A phenylalanine on a beta strand, flanked by a tryptophan and another phenylalanine, marks the site studied here on an ATP synthase subunit from Ketogulonicigenium vulgare. The binder is a nanobody. Every structure and binding outcome described here is computed, and none is measured.

The target, possibly one domain of the subunit: MWAGDGNRSLEVRVSFDRLYAYKPEVLLSLAAVDSAREQNLRYDLRVKDVDTNGFTIHFATWSDTRISLATVSWFAFGTAQ

The starting nanobody: QVQLVESGGGSVQAGGSLRLSCAASGSTLRNYVVGWFRQAPGKEREGVAALLPRFGTTYYADSVKGRFTVSLDNAKNTVYLQMNSLKPEDTALYYCAAVRFTPNQEVDDNSFDYWGQGTQVTVSA

Modelled complex:
């Protein structure tokens, strides 16, 4: 995210260490972000593709935004298998 | 370490309301995931609602959405379950439970370390 310009995104798959019976609820939190001083911070952080085995973190930015680091914390809650 | 004591159970007619309390001692609930569970005779224990006090985030089972509300009183270190529009199928022994919140945590109904003794709710037709 630091290099480049325009629409940029990353996806990270997170696998659960346990198996849920049904797809769980997933909360994401932006715990830290390091962005350039001269540009506006722009981001879109979403959970995608939640299933009983995991979920995908989608992190996007656009325009002239420059992000060198983002730390995402997550929490999953559901029914045990 | 946290100790949990439920109260507020009782008998009520269908359509009525009850408010359950879960008073905690030993630690502040702000640092925990708090859940409400119920178990009817002959059935498996099921999760009803959960609260992440640090974020104010709540979760509800589909069978109780719109009828039940969970909340926290930090000053009293007490979680409440407001149960409205009660139905006979809500009859069960209700428990509160807690587990310490940590980032990047997977929680299910077997994750909870601390449990109350339970309070009975009976809803008559």

Numbering runs sequentially along each chain, without an antibody scheme. At the start, the binder's CDR3 residues N104, Q105 and V107 pair their backbone with that of target W74, A76 and G78. Side chains from all three CDRs gather around target F75 and F77, while binder E106 and D108 form salt bridges with R18 in a target loop. Each mutant is made from the best design so far, the incumbent, and compared with it.

What happens with F112->T, which puts a small polar residue in CDR3?

Result: The mutant is predicted to bind much more weakly. Binder F112 rests against target F77, and with threonine no reliable complex emerges. The short side chain probably cannot replace the contact between the rings.

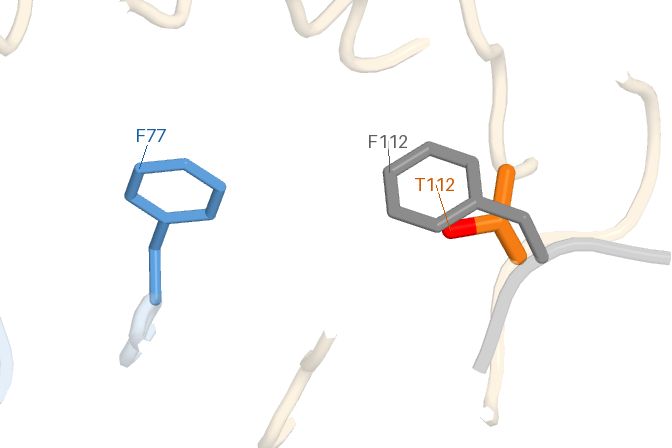
Binder F112->T beside target F77, with the old side chain gray, the new one orange and the target blue. The close-ups each come from a single predicted structure, whose polar contacts are dashed; the text goes by what most predictions agree on, which may be fewer bonds.

How does Y59->R + N104->T, spanning CDR2 and CDR3, fare?

Result: The pair is computed to be unfavorable. Binder Y59 lies against target E25 and F77, while N104 hydrogen-bonds to target W74. Arginine could in principle pair with E25, but the mutant's placement is uncertain, and neither mutation can be blamed alone.

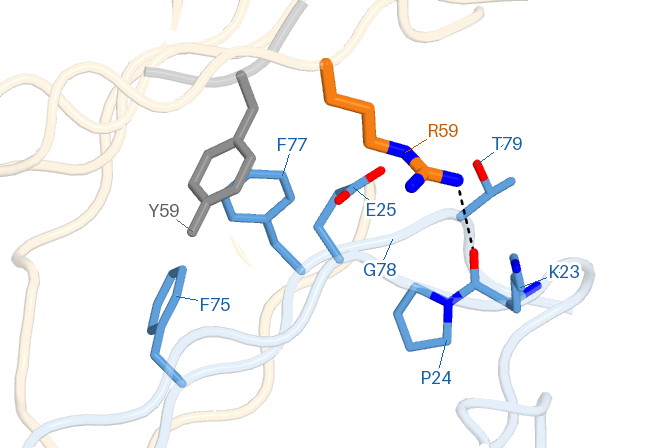
Binder Y59->R near target E25, F75 and F77.

What about N104->Y + F112->V, which adds one ring to CDR3 and removes another?

Result: This is predicted to impair binding severely, and the binder finds no settled position. Tyrosine may be too bulky where N104 bonds to target W74, and valine may be too short to reach target F77 as F112 does.

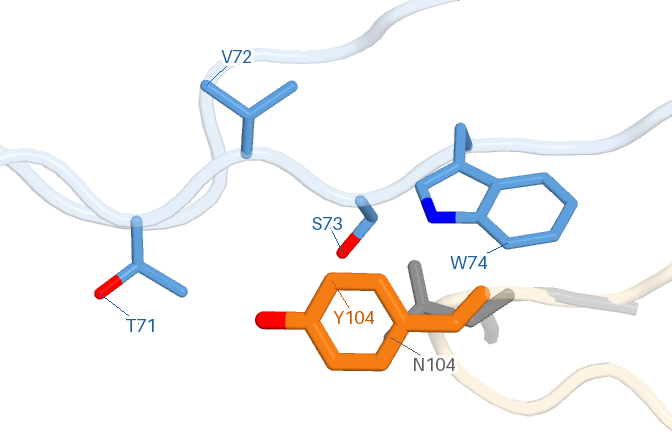
Binder N104->Y beside target V72, S73 and W74.

What does P103->M + Q105->L do to CDR3?

Result: It is predicted to be very harmful. Binder P103 only grazes target S73 and W74, whereas Q105 pairs with the target strand and leans on F75. Losing proline's rigidity could unsettle the loop, but without a dependable structure this remains a guess.

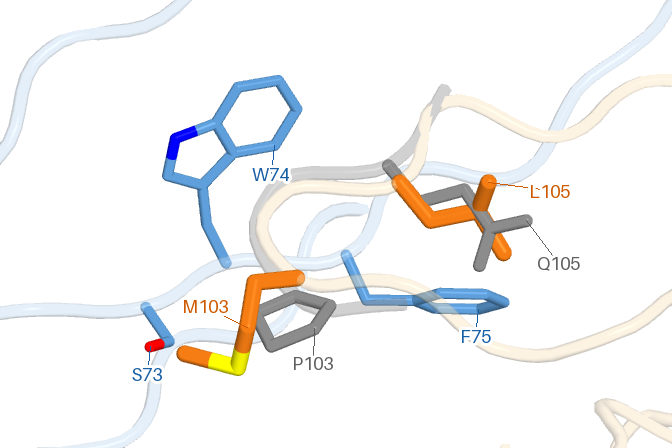
Binder P103->M + Q105->L along target S73, W74 and F75.

How does Y59->L + V107->I, with aliphatic replacements in CDR2 and CDR3, compare?

Result: It is inferior by the score. Binder L59 still touches target E25 and F77 and adds L27, while I107 keeps valine's backbone hydrogen bonds and its packing against target F75 and F77. The contacts do not explain the loss.

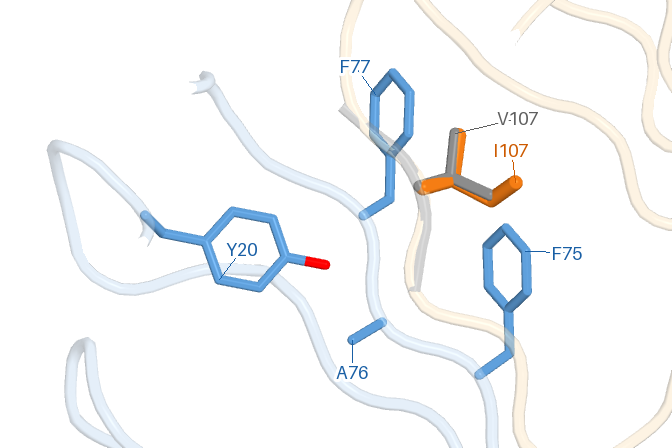
Binder V107->I among target Y20, F75, A76 and F77.

What follows from V107->T alone in CDR3?

Result: Weaker binding is predicted. Binder V107 sits against target F75 and F77. Threonine has nearly the same shape but swaps a methyl for a hydroxyl, which probably suits these nonpolar rings less well, although the mutant cannot be placed with confidence.

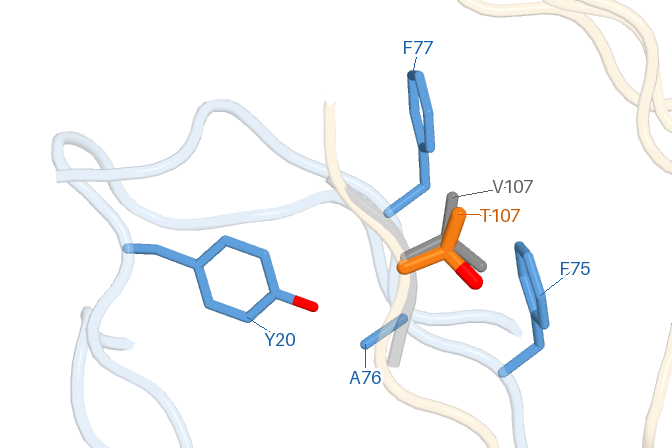
Binder V107->T near target Y20, F75 and F77.

And E106->V, which replaces a CDR3 acid with a branched hydrocarbon?

Result: The mutation is predicted to be harmful. Binder E106 touches target F16 and W74, hydrogen-bonds to the backbone of D17 and R18, and forms a salt bridge with R18. Valine's side chain can make no such polar bonds, a plausible reason why no clear complex appears.

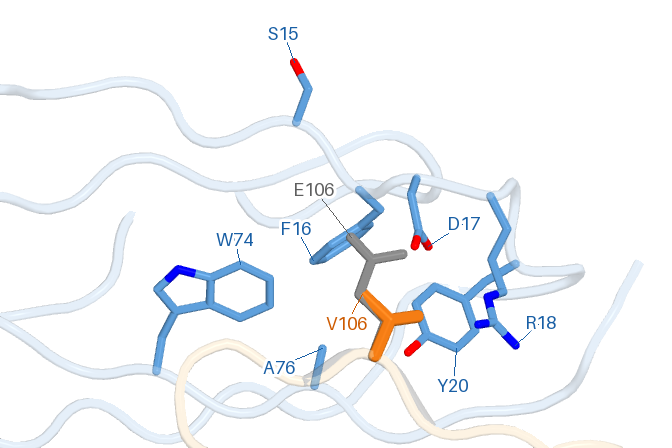
Binder E106->V beside target F16, D17, R18 and W74.

What comes of F101->Y + D109->E, both in CDR3?

Result: The mutant is predicted to bind more tightly and becomes the incumbent, carrying both mutations forward. Binder Y101 meets target F75 as phenylalanine does. Where D109 touches target T79, the longer E109 hydrogen-bonds to the backbone of A80. That reach may account for the gain, but the pair does not isolate it.

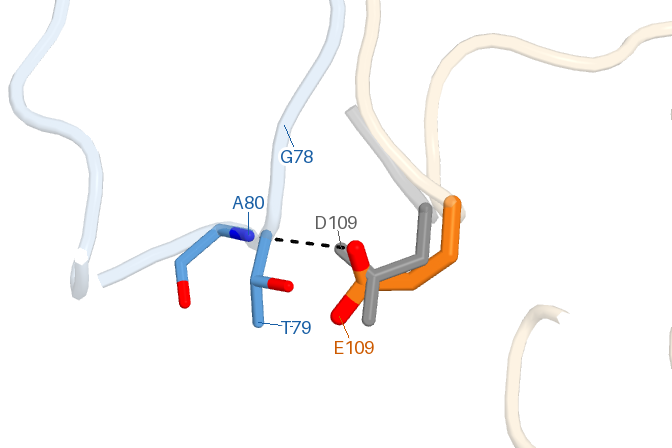
Binder D109->E beside target G78, T79 and A80.

How does this incumbent respond to T57->K + N104->Q, in CDR2 and CDR3?

Result: The combination is computed to be strongly unfavorable. Binder K57 settles against target L27, which threonine only brushes. Q104 keeps the backbone pairing with target W74 but loses asparagine's other hydrogen bonds to it, along with the contact with S73. The extra methylene probably carries the amide out of position, though lysine may contribute too.

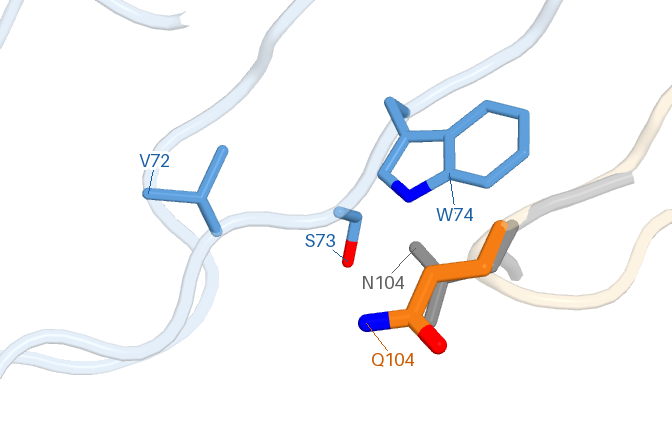
Binder N104->Q beside target V72, S73 and W74.

What if Y59->A + D108->Y takes a tyrosine from CDR2 and puts one in CDR3?

Result: Binding is predicted to be far weaker, and the arrangement of the complex is uncertain. Alanine lacks the ring that binder Y59 lays against target E25, F75 and F77. Tyrosine lacks the charge with which D108 pairs with target R18. Either loss could matter.

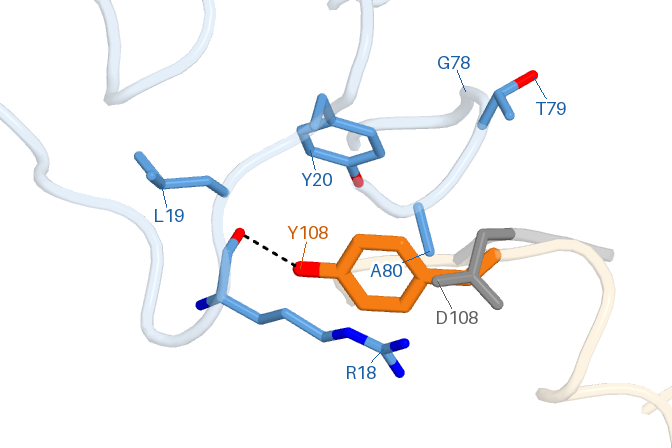
Binder D108->Y near target R18, Y20 and A80.

Where does L52->V + F112->Y, in CDR2 and CDR3, stand?

Result: By the score, it is inferior. Binder V52 still reaches target F75, as leucine does, but Y112 loses the contact with target F77 and finds no stable substitute. The added hydroxyl may displace the ring, though the shorter V52 could also carry a cost.

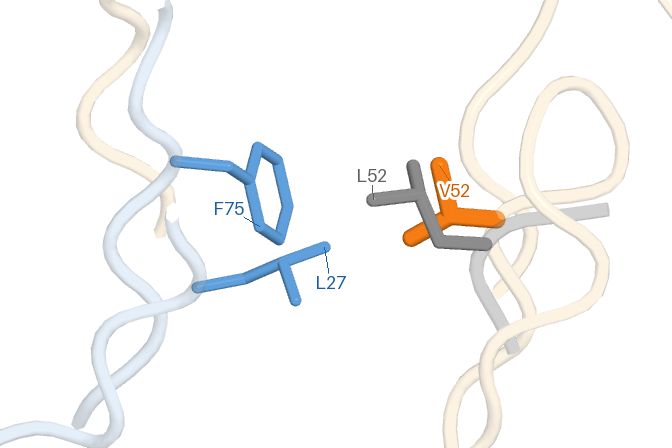
Binder L52->V beside target L27 and F75.

What is the effect of V107->P + D108->E, at neighboring CDR3 positions?

Result: It is predicted to be highly harmful, leaving no trustworthy structure. The backbone of binder V107 bonds to target Y20, A76 and G78, and proline, having no amide hydrogen, would be expected to disrupt that network. Glutamate keeps the charge of D108 but might meet target R18 differently.

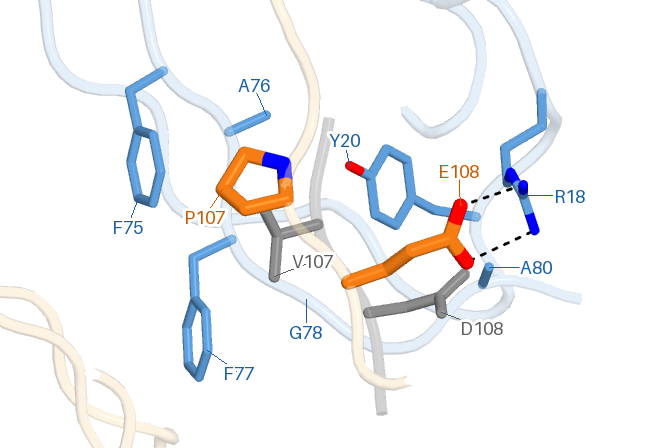
Binder V107->P + D108->E near target R18, Y20, A76 and G78.

How about Y101->F + E106->R, a reversion and a charge reversal in CDR3?

Result: Together they are predicted to be harmless but no better, so the incumbent stays. Binder F101 still touches target F75. R106 places a positive charge near target R18, and the salt bridges from binder positions 106 and 108 disappear. However, arginine lies against target F16, Y20 and W74 and hydrogen-bonds to the backbone of R18 and L19, which may compensate.

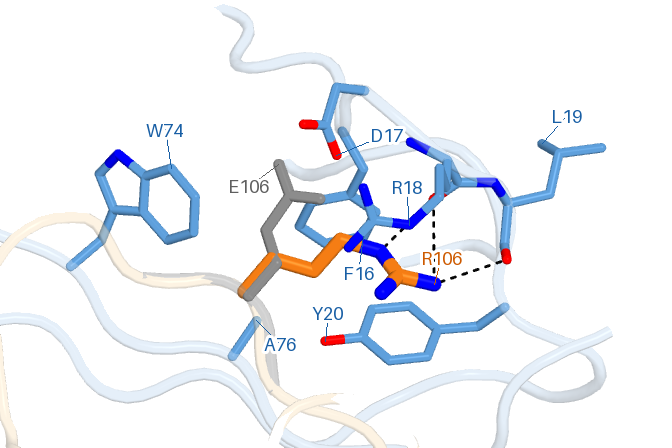
Binder E106->R among target F16, R18, L19, Y20 and W74.

What does L52->Q, a polar substitution in CDR2, bring?

Result: It is predicted to impair binding. Binder Q52 touches target F75 just as leucine does, so no lost contact explains the outcome. A hydrocarbon may simply be a better neighbor for that ring than an amide, which is costly to pull out of water.

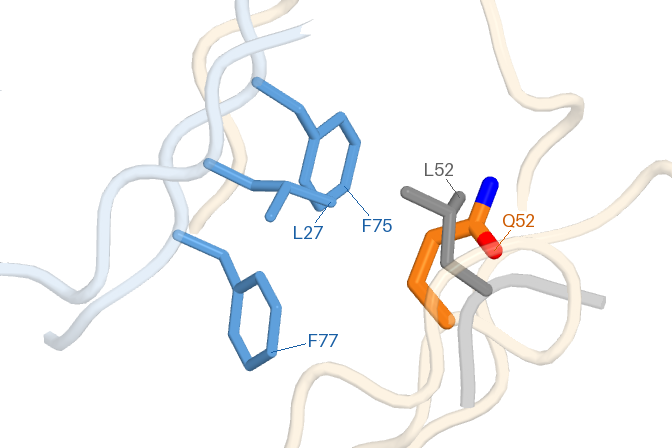
Binder L52->Q near target L27, F75 and F77.

How does CDR3 fare with Y101->K + F112->Y?

Result: This mutant is computed to be unfavorable. Binder K101 maintains tyrosine's contact with target F75, and L52 gains one with target L27, but Y112 again fails to stay against target F77. The repetition casts suspicion on tyrosine at 112, although both mutants carry a second mutation.

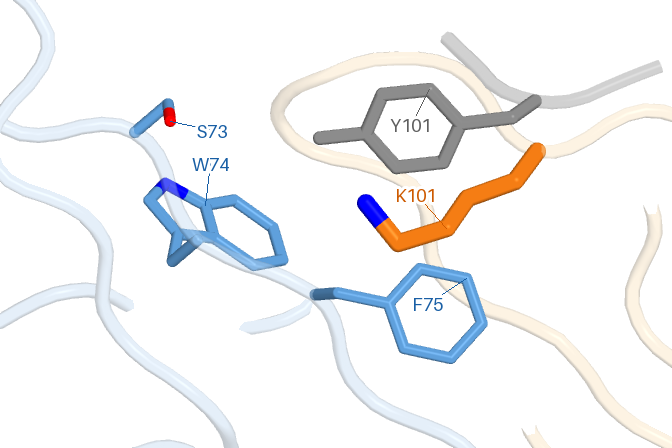
Binder Y101->K beside target S73, W74 and F75.

What happens when L52->G + D108->G places glycines in CDR2 and CDR3?

Result: The design is predicted to bind far more weakly, with no well-defined complex. Gone are the binder leucine that covers target F75 and the aspartate that pairs with target R18. Glycine may also loosen both loops, and these effects cannot be separated.

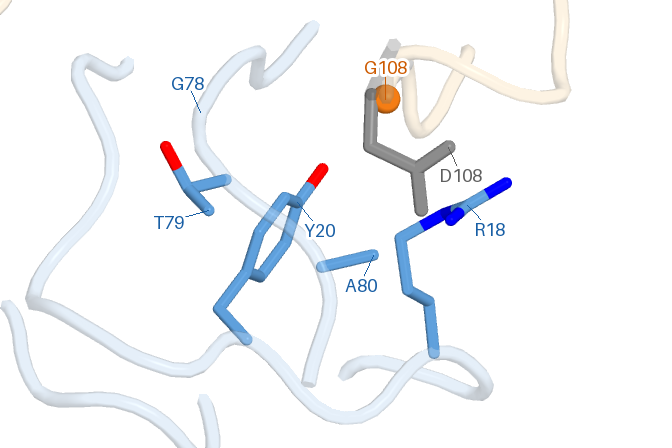
Binder D108->G near target R18, Y20 and A80.

And Q105->V + E109->N, within CDR3?

Result: The pair is far inferior by the score, and its position on the target is unresolved. In the incumbent, Q105 pairs with the backbone of target W74 and A76 and touches F75, while E109 bonds to target A80. Both replacements are shorter and may fall short of the side-chain contacts.

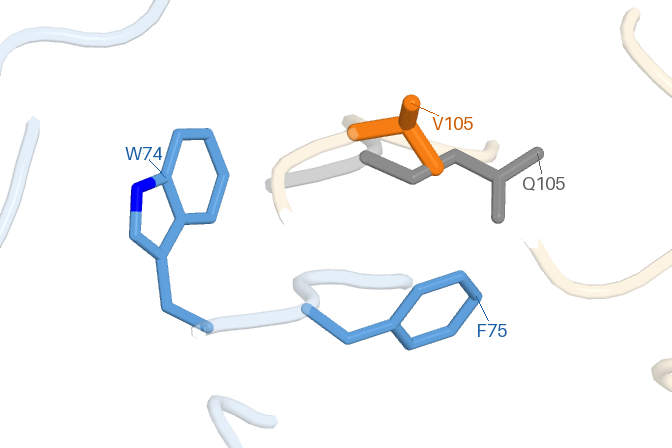
Binder Q105->V beside target W74 and F75.

What does V107->T do now that CDR3 carries Y101 and E109?

Result: It is again predicted to be harmful, and this time the contacts can be read. Binder T107 preserves the backbone hydrogen bonds and even adds a bond to the backbone of target A76, but it loses touch with target F77. The new bond apparently does not repay the lost nonpolar packing.

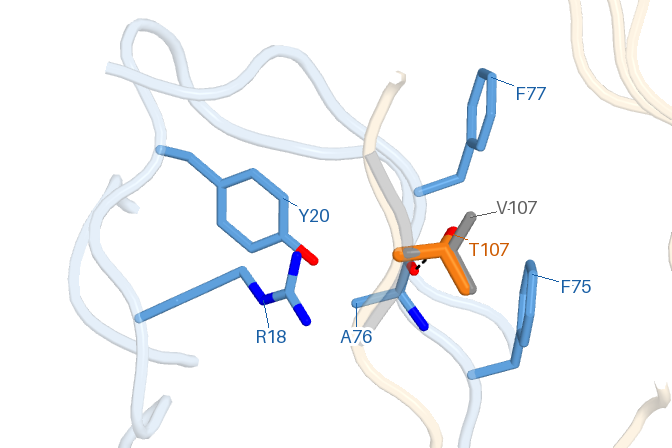
Binder V107->T among target Y20, F75, A76 and F77.

What about E106->Q, which turns a CDR3 acid into its amide?

Result: The mutation is predicted to improve binding, and the mutant becomes the incumbent. Binder Q106 gives up the salt bridge with target R18 but keeps the hydrogen bonds to the backbone of D17 and R18, gains contact with Y20, and no longer holds a negative charge near D17. Taken with valine and arginine, this suggests that reach and backbone hydrogen bonding matter more here than charge.

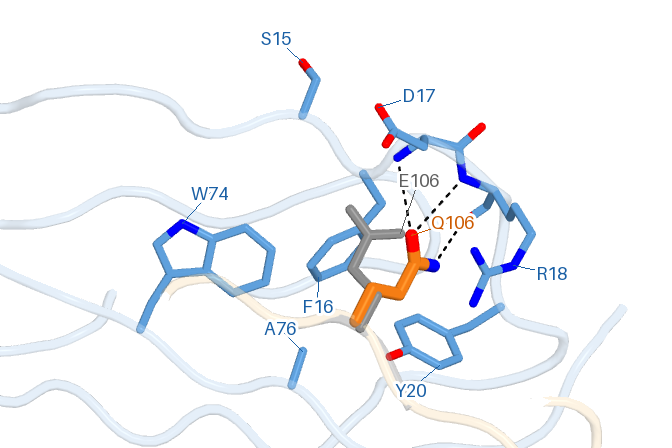
Binder E106->Q among target F16, D17, R18, Y20 and W74.

The best design overall carries F101->Y + E106->Q + D109->E. It has a confidently modelled interface and is predicted to bind much more tightly than the starting nanobody.

Its sequence: QVQLVESGGGSVQAGGSLRLSCAASGSTLRNYVVGWFRQAPGKEREGVAALLPRFGTTYYADSVKGRFTVSLDNAKNTVYLQMNSLKPEDTALYYCAAVRYTPNQQVDENSFDYWGQGTQVTVSA

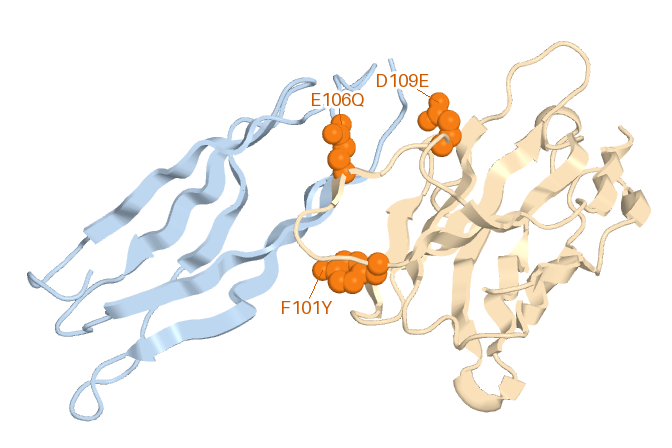
The final complex, with the target pale blue, the binder pale orange and the mutated side chains Y101, Q106 and E109 as orange spheres.

Against this target, the predictions favor a CDR3 whose backbone, at positions 104, 105 and 107, pairs with target W74, A76 and G78. Asparagine suits binder position 104, where it adds hydrogen bonds to W74, and valine suits 107. Around target F75 and F77, they favor a largely nonpolar cover from binder V33, A50, L52, Y59, Y101, V107 and F112, although V33 and A50 go untested. Toward the target's loops, they favor a long, neutral, polar side chain at 106, aspartate at 108 to pair with R18, and glutamate at 109 to reach A80, the last supported only together with Y101.

The clearest things to avoid, by these predictions, are polar replacements for binder L52, V107 or F112, and a short hydrophobic residue at 106. Paired mutations also argue, less directly, against proline at 107, glycines at 52 and 108, and replacing Y59, N104 or Q105.